Mutating a nanobody against a DUF503 protein

The target is a DUF503 domain-containing protein from Bacillota: MFAGICRLGLILPEGNSLKEKRNIVKSIIERLRHRFNISIAEVERHDALRRAGIGFAVVSNEKSHLEKLIHSVVNHIELDGRVEIEFIEQEIL

The starting binder is a nanobody, numbered sequentially along its chain: QVQLQESGGGLVQAGGSLRLSCAVSGITVSSANMYWYRQAPGKQRELVAIILRSGFTLYADSAKGRFTISRDNTKNTVYLQMDNLKPEDTAVYYCNAKRDFVNYWGQGTQVTVSS

Here is the predicted structure of the unmutated complex.
């Protein structure tokens, strides 16, 4: 059994208020949760206008499934287009 | 003005290797997220590999273990090393850069893998 923890650093476009940022991030989180059935939340960077953090966790019997899931999540965010990915950090336990 | 120019495509036998290059001007490759996409006839364009500005790399399941994305910041170039090529890898391969919510695309390079 493997557990994967992934943290995404996101960049938002200029000109958003904190309220607008929170709405965008919330929307992305809800779409990802619905589509991938993962434990996901906003983490860190709550006060930055142009930065947000998203964390998610997943359990699998295969490490390759965790990598495939991360690729799918990234692709979904890129297709959504409202944010830009700054970094990805992952850990397999 | 930002330009992306792919090269290194061609005809290759199954099991062979190719290295695609994406020469970039107008932006620094380390300041952008860099992507390789491919599109086969009659199919949707698919994401093959990513190298983020942080250096983190990620691969589609169909590419993992056979393809390697890299960049050379000195030459301002991104590469896709493709090993153990299969006929199903036949497609037009596109380089894409994303920076500050702007997408830049190359014109693509054809890769054809014969059996």
């Amino acid at each position: 059994m493997f557990a994967g923890i992934c943290r995404l650093g996101l960049i938002l476009p200029e000109g958003n208020s904190l309220k607008e940022k929170r709405n965008i991030v919330k929307s992305i989180i809800e779409r990802l949760r619905h589509r991938f059935n993962i434990s996901i939340a906003e983490v860190e960077r709550h006060d930055a206008l142009r930065r947000a953090g998203i964390g998610f966790a997943v359990v699998s019997n295969e490490k390759s499934h965790l990598e495939k899931l991360i690729h799918s999540v990234v692709n979904h965010i890129e297709l959504d287009g409202r944010v830009e990915i700054e970094f990805i950090e992952q850990e397999i336990l | 003005q930002v330009q992306l120019q792919e090269s290194g495509g061609g005809l290759v036998q199954a099991g062979g290797s190719l290295r695609l290059s994406c020469a970039v001007s107008g932006i620094t490759v380390s300041s952008a997220n860099m992507y390789w996409y491919r599109q086969a006839p009659g199919k949707q364009r698919e994401l093959v590999a990513i190298i983020l500005r942080s250096g983190f790399t990620l691969y589609a399941d169909s590419a993992k273990g056979r393809f390697t994305i890299s960049r050379d910041n000195t030459k301002n170039t991104v590469y896709l090393q493709m090993d153990n090529l299969k006929p199903e890898d036949t497609a037009v391969y596109y380089c894409n850069a994303k920076r500050d919510f702007v997408n830049y695309w190359g014109q693509g390079t054809q890769v054809t893998v014969s059996s």

Nothing here is measured: every structure and every effect on binding is a prediction.

The binder's L58 rests against target I70, H71 and V74, while its F101 covers target I11, L12, P13, V83 and E84. How should a candidate with L58V and F101E rank against the starting design, our first incumbent? Below it in predicted binding. V58 reaches only V74. E101 keeps P13 and a backbone hydrogen bond to E84, adding a salt bridge to target R50 and a hydrogen bond to target E14's backbone. Lost nonpolar contact probably outweighs these gains, though either mutation could be responsible.

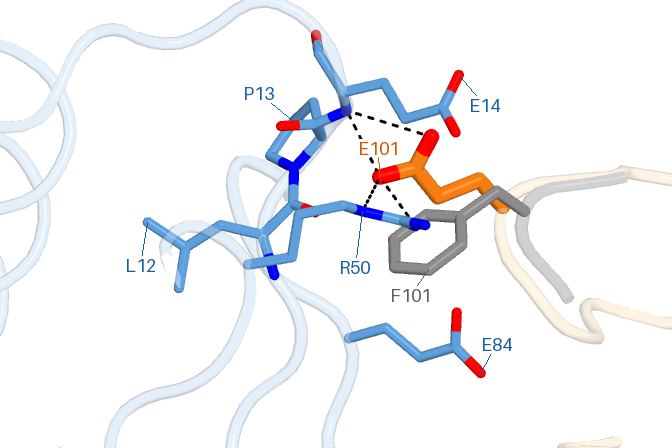
F101E near target P13, E14 and R50, with the old binder laid onto the new pose, the old side chain gray, the new one orange and target residues blue. The close-ups each come from a single predicted structure, whose polar contacts are dashed; some don't hold up in repeat predictions, and the text doesn't count them.

Binder L52 lies against target F87 and I88. Should we worry that L52F might wreck binding? No, predicted binding stays about the same, and the incumbent stands. F52 touches target I85 and I88, apparently trading one hydrophobic contact for a comparable one.

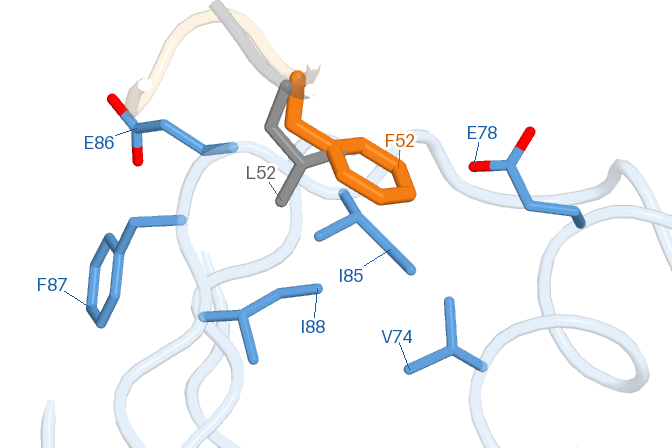
L52F beside target I85, F87 and I88.

What is the expected outcome of L52W with L58N, replacing the leucines that meet target F87 and I88 and the helix around target H71? Probably much diminished binding. The candidate cannot be placed reliably on the target, so its contacts are unknown. Tryptophan's bulk, asparagine's polarity or both may be at fault.

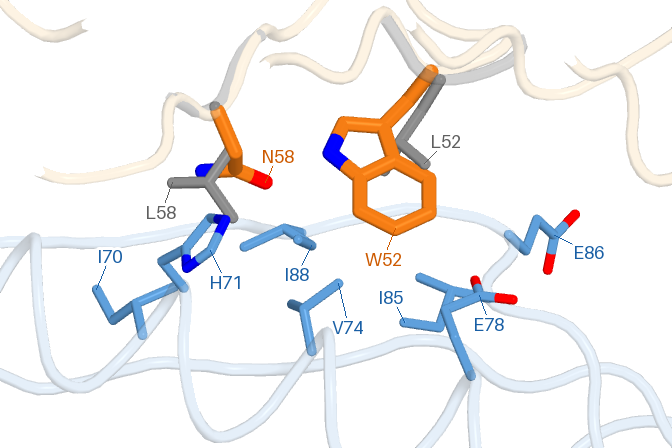
L52W and L58N laid onto the earlier design's pose, near target H71, V74, I85 and I88.

Binder N33 hydrogen-bonds to the backbone of target I85, and binder F56 leans on target I88. What is the call on N33M with F56M: keep, cut or indifferent? Cut; predicted binding worsens sharply. No dependable bound arrangement emerges, and losing the polar group cannot be separated from losing the ring.

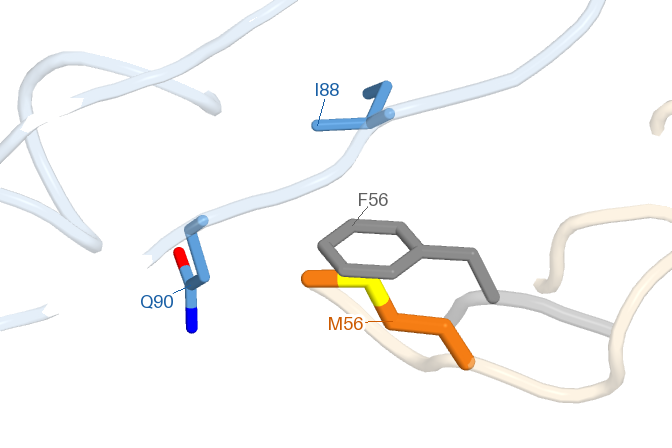
F56M beside target I88 and Q90.

What does N33D, changing only that partner of target I85's backbone, mean for target engagement? Essentially no change is predicted, and the incumbent stays. D33 merely grazes I85, which suggests that the hydrogen bond is dispensable.

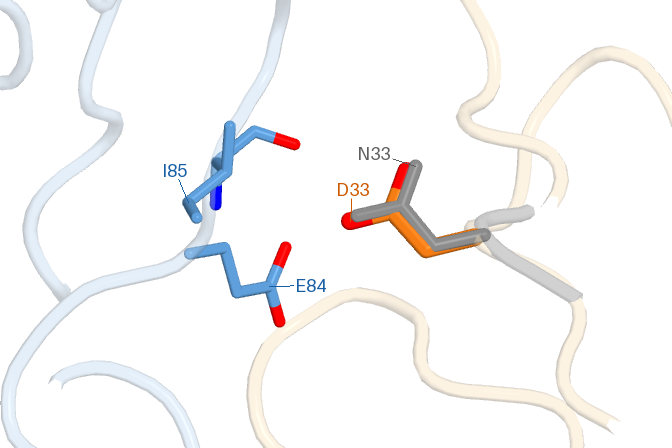
N33D beside target E84 and I85.

How should L58I, which reshapes the leucine lying on target I70, H71 and V74, rank against the incumbent? Above it in predicted binding, so this candidate takes over. I58 retains H71 and V74 but loses I70. Isoleucine may fit the helix surface better, although the contacts alone do not explain the gain.

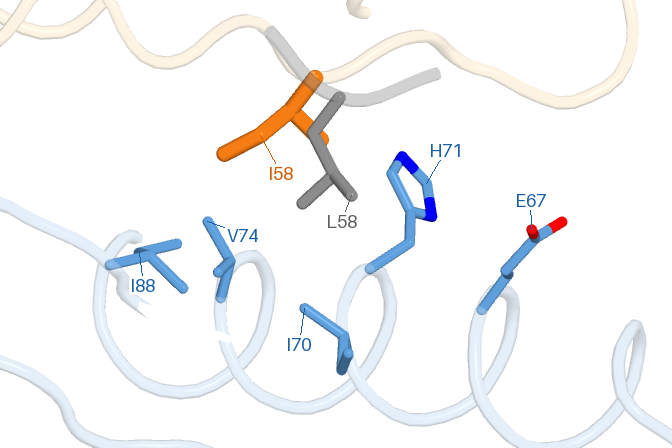
L58I beside target I70, H71 and V74.

Binder Y35 presses against target E78 and hydrogen-bonds to it. Is Y35V cause for worry? Yes, binding is predicted to worsen greatly. V35 makes no lasting contact with the target, probably because it is too short and has no hydroxyl to offer the carboxylate.

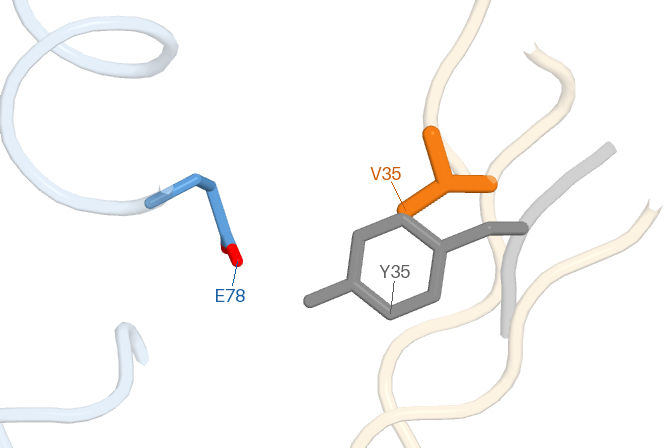
Y35V with target E78.

Binder Y59 only brushes target H71. What should we expect from Y59R? Probably unchanged binding, so the mutation is not adopted. R59 also just brushes H71. The salt bridge from binder K64 to target E67 disappears, with no evident net cost.

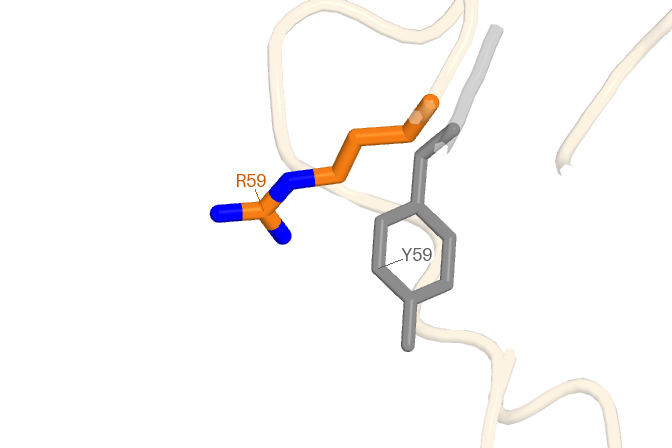
Y59R, with no target residue close enough to draw.

In the incumbent, D100 forms a salt bridge with target R50 and a backbone hydrogen bond to target E84, whose like charge lies close by. Is D100Y one to keep, cut or shrug at? Cut; modelled binding worsens. Y100 preserves the backbone bond and meets target I11. Losing the salt bridge seems to cost more than the new packing and relief from repulsion return.

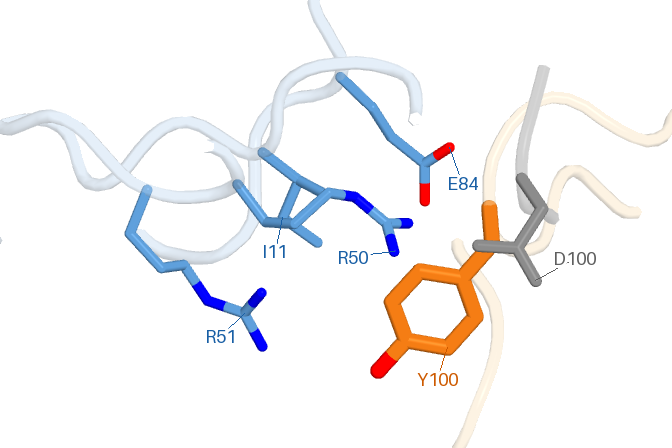
D100Y among target I11, R50 and E84.

F101A removes the binder's ring from target I11, L12, P13, V83 and E84. What is the consequence for engagement? It is predicted to be far weaker. A101 keeps only P13 and the backbone bond to E84, and binder S54 loses touch with target F87. The ring appears to anchor the CDR3 loop on a largely nonpolar patch that a methyl group cannot cover.

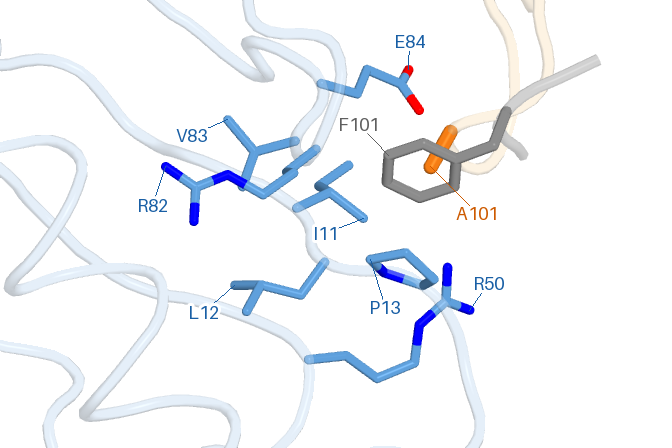
F101A beside target I11, L12, P13, V83 and E84.

Binder R53 pairs with the charge of target E84, while binder F56 touches target I88 and Q90. Where should R53Y with F56N rank? Far below the incumbent in predicted binding. Y53 lies against target E86 instead, and N56 stays on I88, bonding to its backbone but leaving Q90. The missing salt bridge and the missing ring at 56 are both plausible causes.

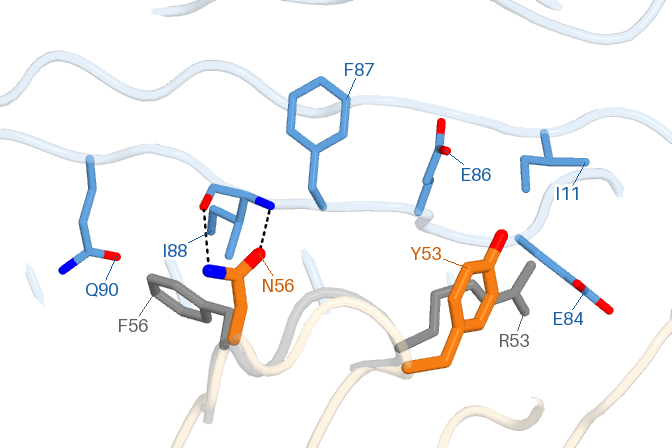
R53Y and F56N near target E84, E86, I88 and Q90.

F101W enlarges the ring that covers target I11, L12, P13, V83 and E84. Should we fear for binding? Yes, it is predicted to weaken. W101 keeps those contacts, adds target R82 and hydrogen-bonds to L12's backbone, but binder S54 again parts from target F87. The larger ring may shift the binder, so extra local contacts need not mean a better interface.

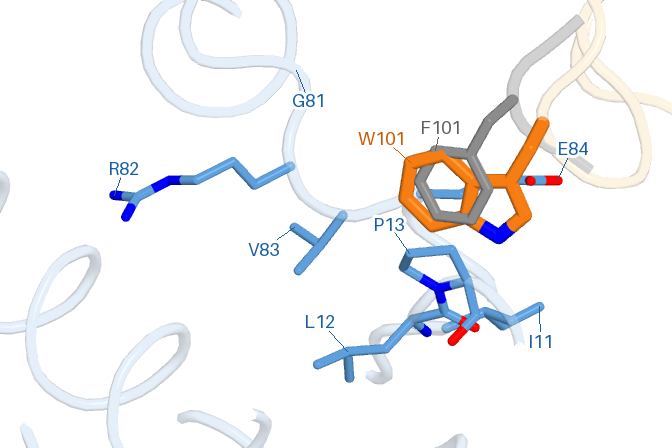
F101W among target L12, P13, R82 and V83.

Binder L52 sits against target I85, F87 and I88 in the incumbent. What outcome is expected from L52W alone? Probably greatly diminished binding. No trustworthy placement is found. Since phenylalanine is tolerated here, tryptophan likely exceeds the available room, and it could account for the earlier result with L58N.

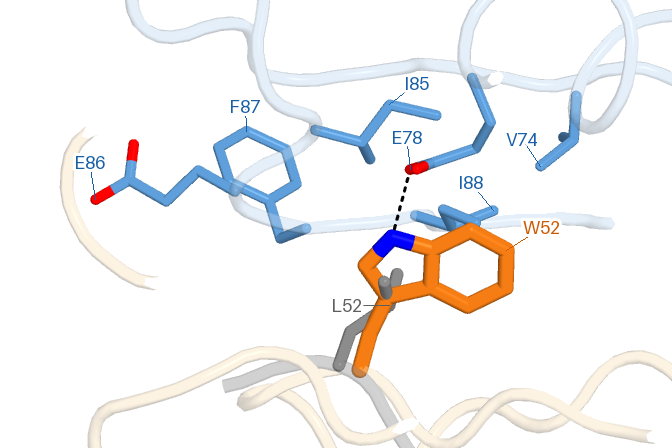
L52W near target I85, F87 and I88.

Y35L puts leucine in place of the tyrosine bonded to target E78. Keep, cut or indifferent? Cut; computed binding declines, though less than with valine. L35 likewise finds no stable target contact, suggesting that aliphatic bulk cannot replace tyrosine's reach and hydroxyl.

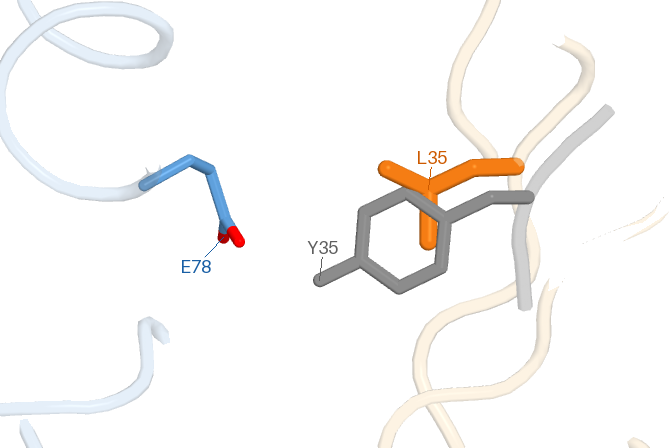
Y35L with target E78.

What follows for target engagement from Y59L, at the tyrosine that skims target H71? Stronger engagement is predicted, and Y59L joins L58I in the incumbent. L59 hardly touches H71 either, so direct contacts leave the improvement unexplained.

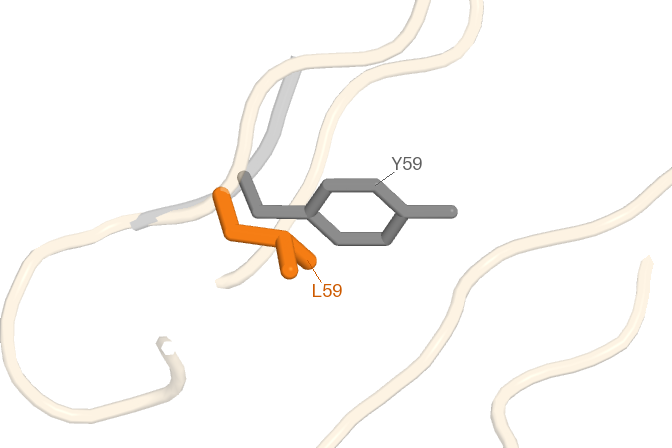
Y59L, with no target residue near enough to show.

Binder I58 touches target H71 and V74, while binder K98 forms a salt bridge with target E78 and rests on target E84. How should I58L with K98R rank against the incumbent? Above it in predicted binding, and both mutations are kept. R98 bridges both E78 and E84 and hydrogen-bonds to the backbones of target G81 and V83. The restored L58 meets target E67, I70 and H71. Elsewhere, binder D61 gains a salt bridge with target K68, and binder F56 leaves target Q90. Arginine's broad, charged tip is an appealing explanation, but K98R is not tested alone.

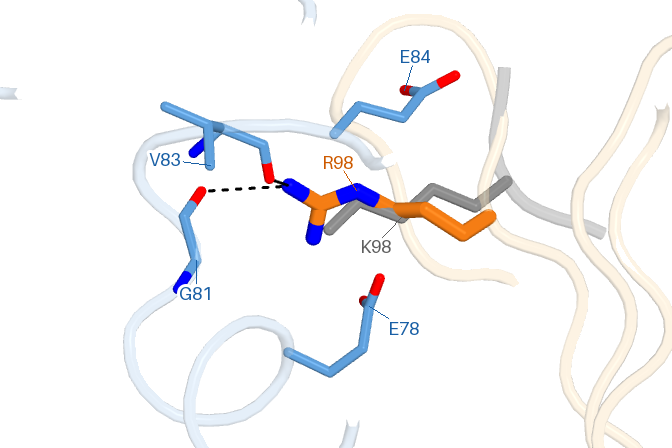
K98R among target E78, G81, V83 and E84.

This candidate is the best overall. With position 58 back to leucine, it differs from the start only by Y59L and K98R. Its interface is modelled with confidence, and its predicted binding is far better than the starting design's: QVQLQESGGGLVQAGGSLRLSCAVSGITVSSANMYWYRQAPGKQRELVAIILRSGFTLLADSAKGRFTISRDNTKNTVYLQMDNLKPEDTAVYYCNARRDFVNYWGQGTQVTVSS

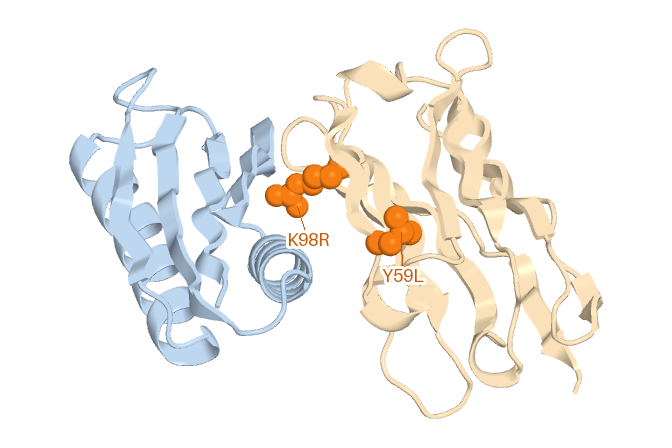
The whole final complex, with the target pale blue, the binder pale orange and the side chains changed by Y59L and K98R as orange spheres.

For this target, the predictions favor well-sized hydrophobic side chains combined with partners for its acidic residues. Binder position 101 does best with phenylalanine over target I11, L12, P13 and V83. Position 52 takes leucine or phenylalanine against the target strand from I85 to I88, with binder F56 alongside. Position 58 suits isoleucine or leucine on the target helix, and leucine is favored at 59 for reasons the contacts do not reveal. Target E78 and E84 are met by binder Y35, R53 and R98, although the evidence for the arginines, as for F56, comes from paired mutations.

The predictions argue against tryptophan at binder 52 or 101, stripping away the ring at 101, aliphatic replacements for Y35, and trading D100 for tyrosine.